A helical surface rich in alanine offers a binder few large side chains to grip, so shallow nonpolar patches must be covered while the polar groups around them stay paired or solvated. This was the problem posed by a helix-turn-helix protein from Pseudacidovorax, and the binder was a nanobody. All structures and binding effects here were computed, and none was measured.

Target sequence: MAQGKRISTDIGDDALHTIQTLGAAAKAARLAAGEGQAAAAARLGVHVQTIGRIESGEPGVSVGHMVGLLALYGIGVQPQPPQDR

Starting nanobody: EVQLVESGGGLVQAGGSLRLFCAASGFTFSDYWMAWLRQAPGKRREWVATILDDGEIMYADSVKDRFTISRDNAKNTVSLQMNSLKPEDTAIYFCARLAVDPDGSDDGGSAYWGQGTQVTVSS

The predicted pose of the binder on its target:
Amino acid sequence: MAQGKRISTDIGDDALHTIQTLGAAAKAARLAAGEGQAAAAARLGVHVQTIGRIESGEPGVSVGHMVGLLALYGIGVQPQPPQDR
Amino acid sequence: EVQLVESGGGLVQAGGSLRLFCAASGFTFSDYWMAWLRQAPGKRREWVATILDDGEIMYADSVKDRFTISRDNAKNTVSLQMNSLKPEDTAIYFCARLAVDPDGSDDGGSAYWGQGTQVTVSS
């Protein structure tokens, strides 16, 4: 069984990869800060399972919770501008 | 037993380059997301870069466009190519394995990174 991988693809592969990438960054940043999932959940005002789902890259997580978790650790999310091509 | 061993650190002049390596053993490497973290003297440890099992990558803003993370699943290694180094990049660099914990039991203390490798960037 693959660790750190979600297999739901009901939102398309590119979107799923983006969500997983953001979740991985959030987890890495939380671990770097030495903060447990329960502490992060308390700071964000969510159930601890929500942190686990965000960090696993579940496609159904609230975007507000994903962005909020990233922001706890100084990670911003901004739209990438279209490329001039 | 899970082992992560960082190497390739050293002293380098500002503007220089250095490549770090992480050797992984004791788990199915290709199934895991991996990251580099760093801790500068007197500072909190911070995230540097993440690479997913399928090769998708994200960087911290402070290192974007200067650092390149990569993985070699055949050799169970993660690498970090660091270019245009600055004195602020001076730190111990840690390779980290990111495990999924959906029940929220991860307490933030971690046996998921190695002992680290020292990078010192002089002006």

Numbering runs sequentially along each chain, without an antibody scheme. Initially, the binder's framework residues Leu37 and Trp47 lay against the target's alanine-rich helix, CDR1 and CDR2 met the end bearing target His17, and CDR3 reached target Lys27, Arg30 and Gln37. Each variant was made from, and compared with, the best design so far, called the baseline.

The complex formed with p.Ala99Asn was predicted to be tighter than the starting one. This CDR3 residue hydrogen-bonded to target Lys27 through its backbone both before and after, so its contacts did not explain the gain. The variant became the baseline.

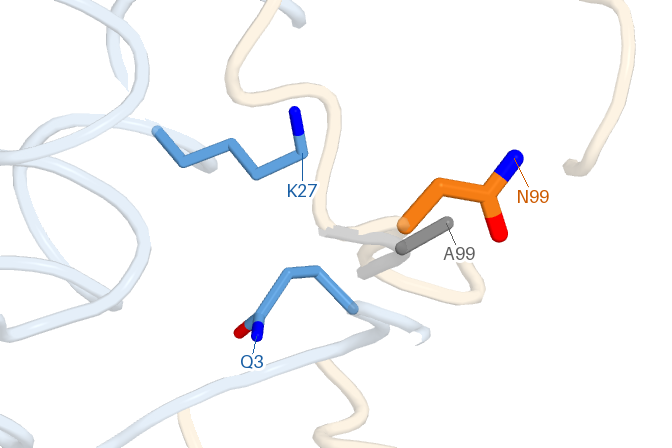
The p.Ala99Asn site, with the old side chain gray, the new one orange, and target Gln3 and Lys27 blue. In every panel, a dashed line is a polar contact in that particular model; the description keeps to bonds found in a majority of the models.

Versus the baseline, p.Met58Phe/p.Asn99Pro/p.Asp103Ser was a far weaker binder in the predictions. CDR2's Met58 had rested on target Thr21, Leu22 and Ala25, while in CDR3 Asn99 bonded to target Lys27 and Asp103 grazed target Gln49. The variant could not be placed reliably. A bulky ring or proline's backbone restriction might have been responsible.

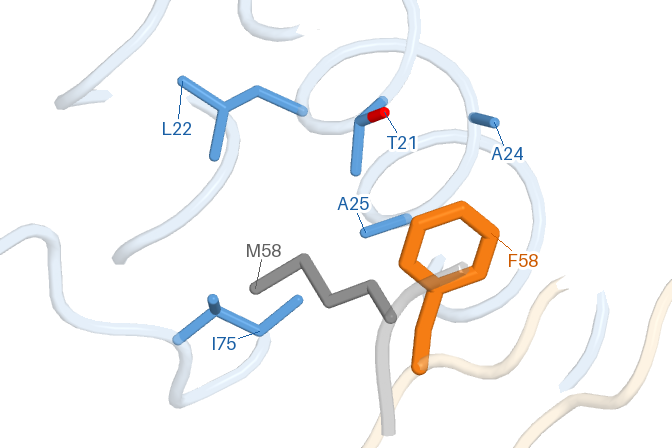
The p.Met58Phe site with target Thr21, Leu22, Ala24, Ala25 and Ile75.

With p.Trp33Ile/p.Asp106Tyr/p.Asp107Tyr, predicted binding weakened greatly. CDR1's Trp33 had spanned target Gln20, Ala24 and Ser56, whereas the two CDR3 aspartates made little or no contact in this baseline. No dependable pose emerged, so loss of the broad indole surface was only one plausible cause.

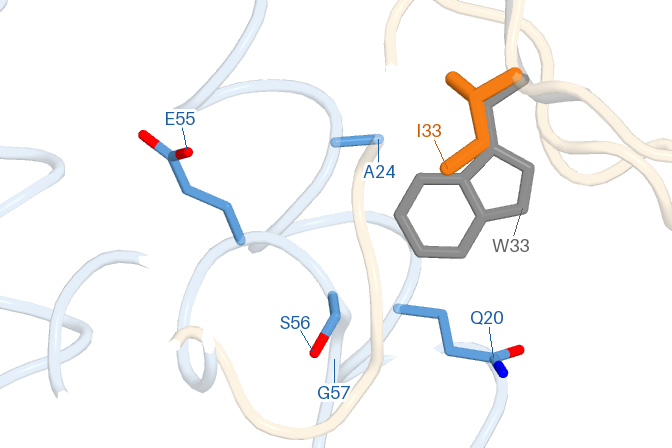
The p.Trp33Ile site, laid onto the earlier pose, with target Gln20, Ala24 and Ser56.

The p.Asp54Ser/p.Asp101Lys/p.Pro102Tyr variant was computed to engage the target more strongly than the baseline did. In CDR2, Ser54 lay against target His17 where aspartate had hydrogen-bonded. In CDR3, Lys101 lost aspartate's faint contact with target Gly52, and Tyr102 settled against target Gln37, whereas proline had only skimmed target Gln49 and Gly52. An aromatic face can suit a glutamine amide, but no mutation could be credited alone. All three entered the baseline, in which binder Asp107 now formed salt bridges with target Lys27 and Arg30.

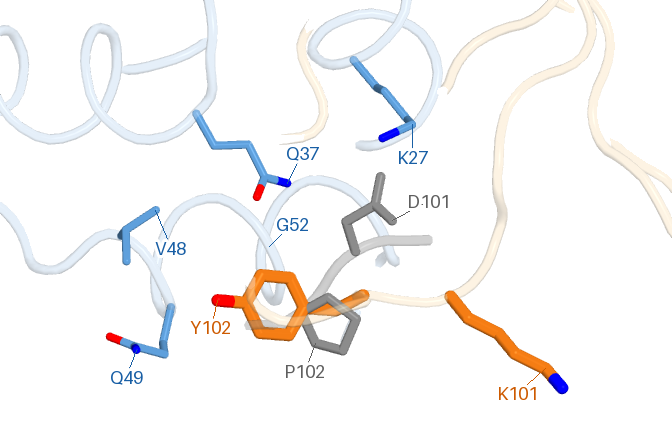
The p.Asp101Lys/p.Pro102Tyr sites with target Lys27, Gln37, Gln49 and Gly52.

The modelled complex bearing p.Met58Phe alone was much looser than the baseline's. Methionine had contacted target Thr21 and Leu22, while phenylalanine met Thr21, Ala24 and Ala25. The pose shifted, separating binder Trp33 from target Gln20 and Ser56, and binder Leu37 from target Ala28. Apparently the rigid ring could not replace a flexible chain without displacing the rest of the interface.

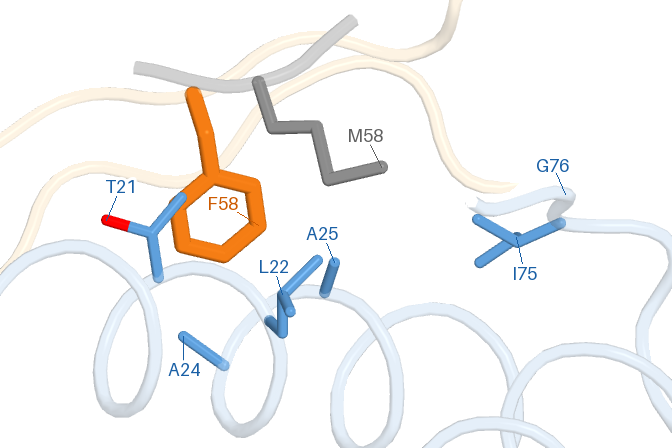
The p.Met58Phe site beside target Thr21, Leu22, Ala24 and Ala25.

Against the baseline, p.Glu56Ile/p.Tyr102Ala/p.Asp107Asn was expected to be much the weaker binder. CDR2 position 56 stayed on target His17, position 102 moved from target Gln37 to Arg53, and Asn107 gave up the salt bridges, merely brushing target Gly36. New backbone hydrogen bonds from binder Ser105 and Asp106 to target Gln37 evidently did not compensate, though the source of the loss was unclear.

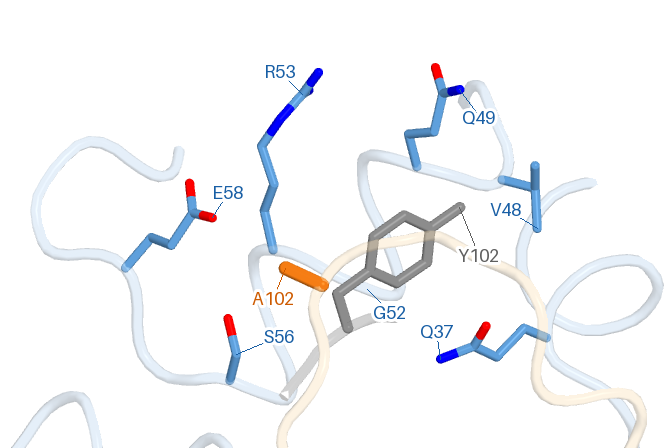
The p.Tyr102Ala site with target Gln37, Gly52 and Arg53.

With p.Leu52Thr/p.Glu56His/p.Gly108Ala, predicted binding held about steady. In CDR2, the shorter Thr52 kept only a light touch on target Gln20 and Thr21, also grazing Ala24, and His56 lay on target His17 as glutamate had. CDR3 position 108 remained at the fringe of target Arg30, Leu31 and Gly36. Leucine's packing seemed dispensable in this combination, and the baseline was kept.

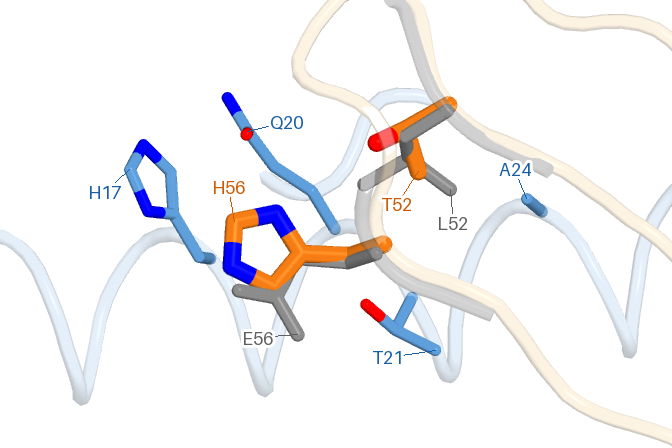
The p.Leu52Thr/p.Glu56His sites with target His17, Gln20, Thr21 and Ala24.

The p.Ser54Asn/p.Glu56Gln/p.Asp106Tyr variant was predicted to engage the target far less strongly. Binder Asn54 eased away from target His17, although Gln56 gained hydrogen bonds to target His17 and Thr21. Binder Tyr106 found no stable partner where aspartate had grazed target Gly36 and Gln37, and neighbouring Asp107 lost its bridge to target Lys27. Tyrosine may have disturbed the loop, and added hydrogen bonds were no guarantee of a gain.

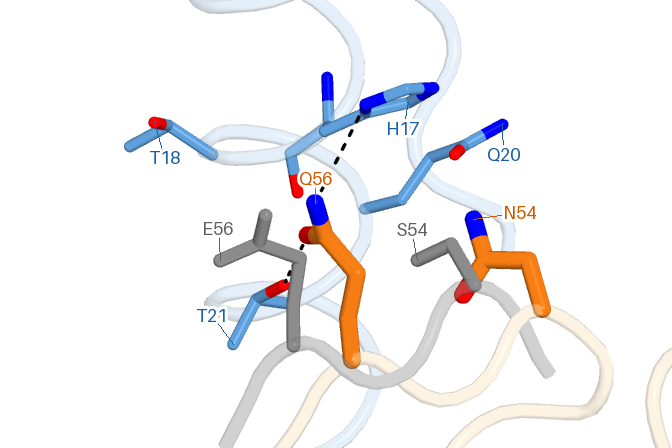
The p.Ser54Asn/p.Glu56Gln sites with target His17, Gln20 and Thr21.

The complex with p.Trp33Gln/p.Leu52His/p.Met58Ile was computed to be far looser. The three original side chains had together covered target Gln20, Thr21, Leu22, Ala24 and Ser56, and the variant gave no trustworthy pose. Making two of them more polar and branching the third near its backbone plausibly spoiled a shared nonpolar surface.

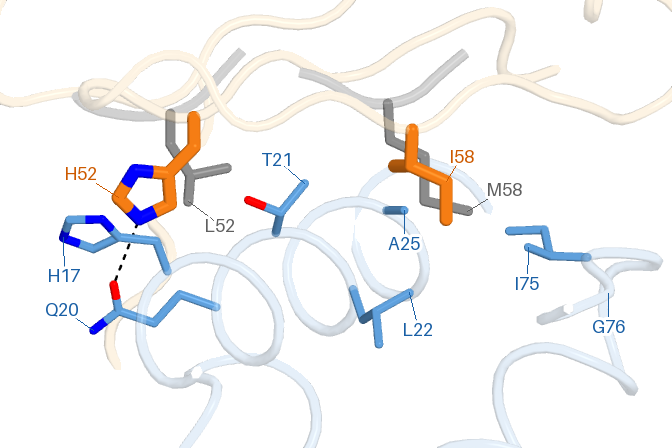
The p.Leu52His/p.Met58Ile sites with target Gln20, Thr21, Leu22 and Ala25.

Versus the baseline, p.Met58Leu/p.Tyr102Leu/p.Gly108His was predicted to be the weaker binder. Leu58 kept target Thr21 but lost Leu22. Binder Leu102 left target Gln37 for glancing contacts around Gly52, and binder His108 made no lasting contact. Binder Val100 gained packing against target Ser56, but this seemingly failed to offset the losses, perhaps including leucine's shorter reach at 58.

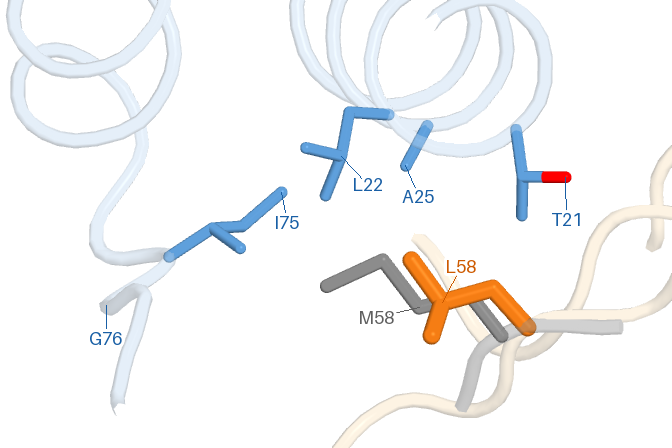
The p.Met58Leu site with target Thr21, Leu22, Ala25 and Ile75.

With p.Ser105Thr, computed binding was essentially unchanged. Either side chain at this CDR3 position only skimmed target Gln37, so the extra methyl group presumably had little to bury itself against. Serine stayed.

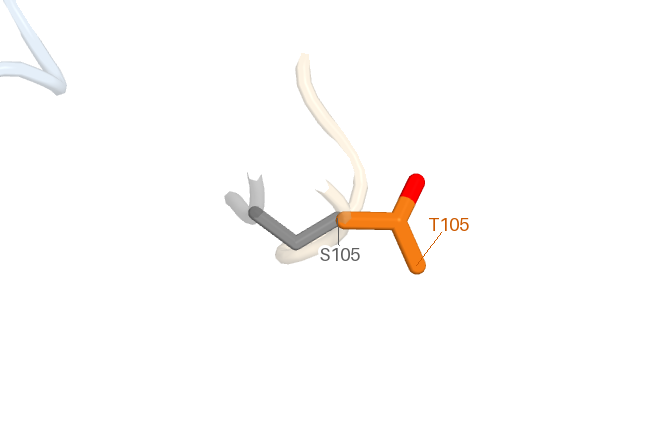
The p.Ser105Thr site, with no target residue near enough to draw.

The p.Leu98Trp/p.Tyr102Met/p.Gly108Trp variant was expected to engage the target far less strongly than the baseline did. Leu98, at the base of CDR3, had fitted against target Ala24, Lys27 and Ala28, with binder Tyr102 on target Gln37 and binder Gly108 at the rim. No reliable arrangement was found. An indole may have been too large so close to the helix, although the other mutations could have contributed.

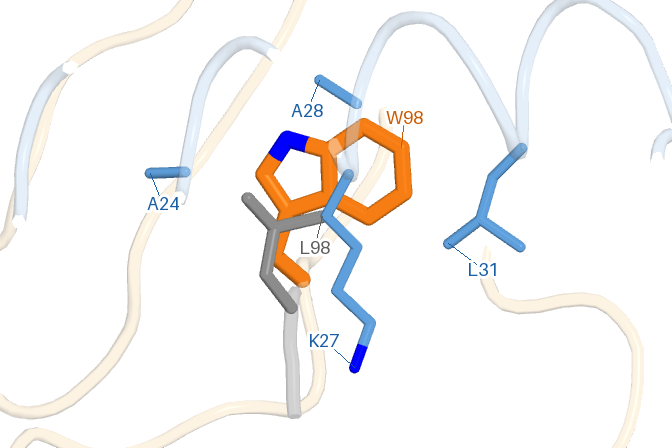
The p.Leu98Trp site with target Ala24, Lys27, Ala28 and Leu31.

The modelled complex bearing p.Ser54Arg/p.Tyr102Leu/p.Ala111Tyr was about as tight as the baseline's. Arg54 added a hydrogen bond to target His17, Leu102 traded target Gln37 for Gly52, and CDR3's Tyr111 lost alanine's contact with target Leu31. Binder Arg45, Val100 and Lys101 gained contacts with target Ala32, Ser56 and Gln37, respectively, while binder Asp107 lost target Lys27. Gains and losses may have cancelled, and the baseline stood.

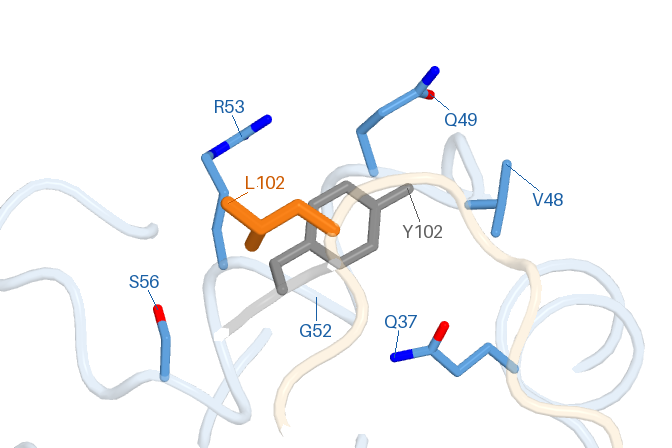
The p.Tyr102Leu site with target Gln37, Gly52 and Ser56.

Compared with the baseline, p.Ser54Asn/p.Met58Gln/p.Tyr102Ala was computed to be the weaker binder. Asn54 and Gln58 retained only marginal contact with target His17, Thr21 and Leu22, and Ala102 sat on target Gly52 instead of Gln37. Binder Asp106 gained a backbone hydrogen bond to target Gln37 as binder Asp107 lost target Lys27. Glutamine approaches methionine in length, but its polar amide probably suited that patch less well.

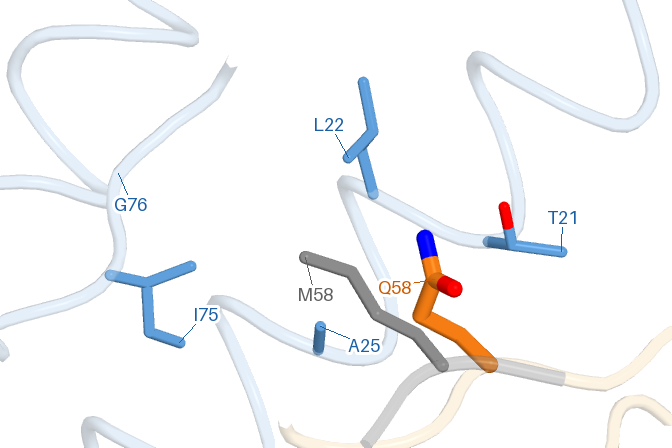
The p.Met58Gln site with target Thr21, Leu22 and Ala25.

With p.Ser54Ala, predicted binding held steady. Serine had leaned on target His17, while alanine made no persistent contact, suggesting that this interaction contributed little. The mutation was not carried forward.

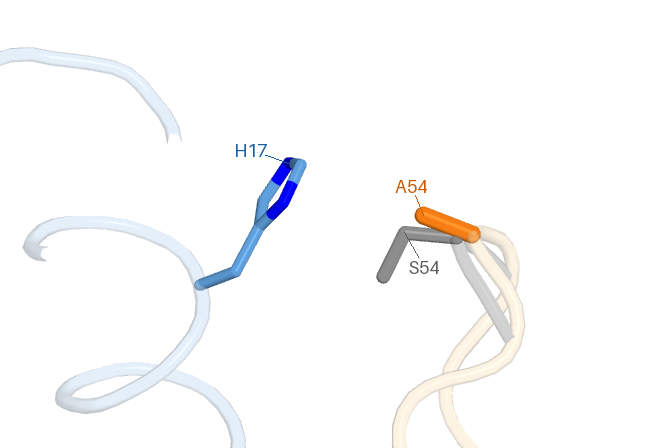
The p.Ser54Ala site with target His17.

The p.Glu56Ile/p.Met58Phe/p.Tyr102Gly variant engaged the target far less strongly in the predictions. Ile56 stayed on target His17, Phe58 kept target Thr21 but not Leu22, and Gly102 left target Gln37, just grazing Lys27. The pose shifted, and binder Trp33 and Leu37 lost the same contacts as with p.Met58Phe alone, which again implicated the ring.

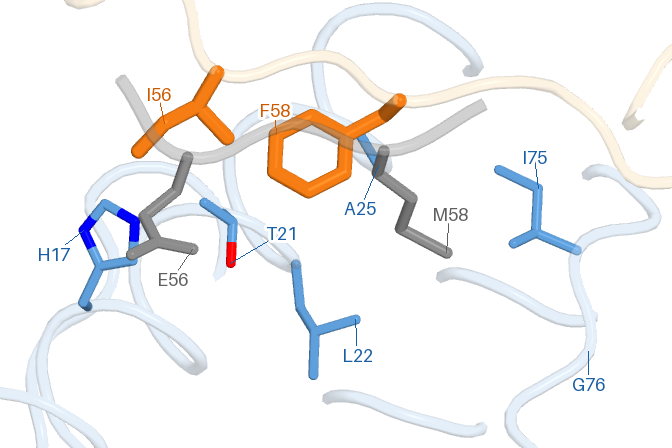
The p.Glu56Ile/p.Met58Phe sites with target His17, Thr21, Leu22 and Ala25.

The complex with p.Asp107Asn alone was predicted to be about as tight as the baseline's. The neutral amide lost the salt bridges to target Lys27 and Arg30 and found no steady replacement. Exposed ion pairs often barely repay the cost of shedding water, which might explain this tolerance. The earlier loss with p.Glu56Ile/p.Tyr102Ala/p.Asp107Asn therefore probably arose from the other mutations or their combination. Aspartate was retained.

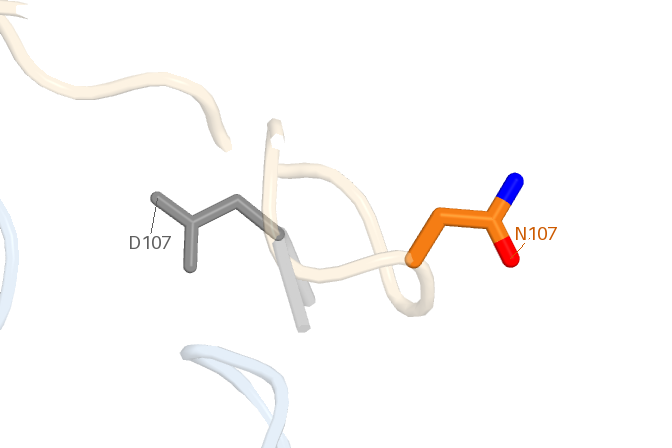
The p.Asp107Asn site, with the old binder laid onto the new pose and no target residue near enough to draw.

Versus the baseline, p.Trp33Leu/p.Ser54Trp/p.Gly108Trp was expected to be a much weaker binder. Leu33 held target Ala24 but no longer reached Gln20 or Ser56. Binder Trp54 covered target His17 and Gln20, and Trp108 reached target Gly34 and Glu35, yet binder Leu37 and Leu98 came away from target Ala28 and Ala24, respectively. Bulk at the rim apparently could not replace packing at the centre.

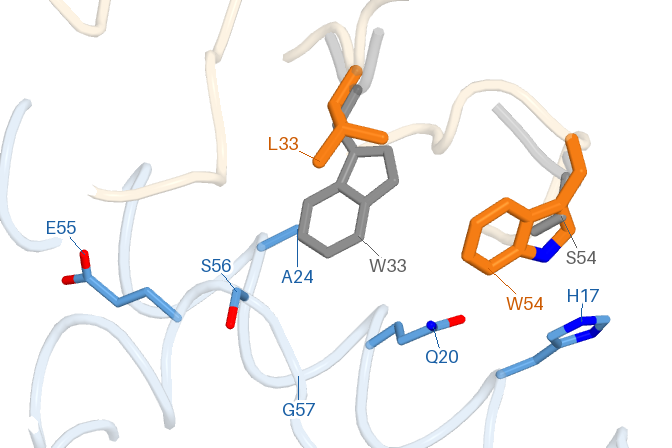
The p.Trp33Leu/p.Ser54Trp sites with target His17, Gln20, Ala24 and Ser56.

The best design overall carried p.Asp54Ser/p.Ala99Asn/p.Asp101Lys/p.Pro102Tyr. It was predicted to bind far better than the start, with moderate confidence in its modelled interface.

Final nanobody: EVQLVESGGGLVQAGGSLRLFCAASGFTFSDYWMAWLRQAPGKRREWVATILDSGEIMYADSVKDRFTISRDNAKNTVSLQMNSLKPEDTAIYFCARLNVKYDGSDDGGSAYWGQGTQVTVSS

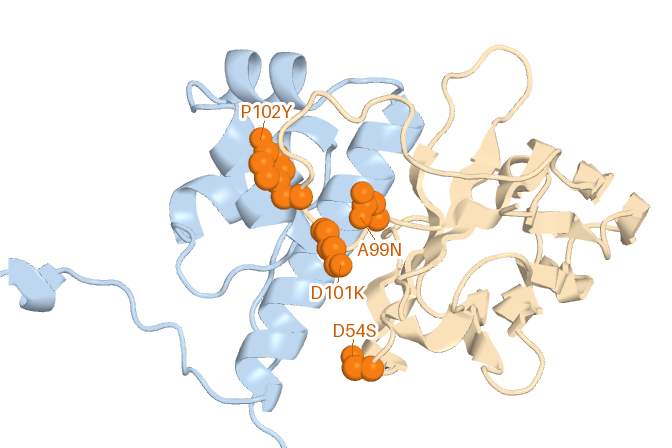
The whole final complex, with the target pale blue, the binder pale orange, and side chains that differ from the start as orange spheres.

The predictions favored a closely fitted nonpolar face against the target's helix, built from binder Trp33, Met58 and Leu98 alongside framework Leu37, Trp47 and Trp113, the latter three never varied. Position 58 appeared to want a long, flexible, nonpolar chain over target Thr21 and Leu22: every variant replacing methionine fared worse, although only phenylalanine was tested alone. A broad aromatic at 33 and a medium aliphatic at 98 were also favored, on evidence from combined mutations only.

Around that core, the predictions favored binder Asn99 and the set of Ser54, Lys101 and Tyr102, with the tyrosine against target Gln37, though leucine at 102 was tolerated in one combination. Modest single changes at binder positions 54, 105 and 107 made little difference, even when salt bridges disappeared. The predictions argued chiefly against a phenyl ring at 58 and, less certainly, against shrinking Trp33, enlarging Leu98, or placing isoleucine at 56, tyrosine at 106 or a bulky ring at 108.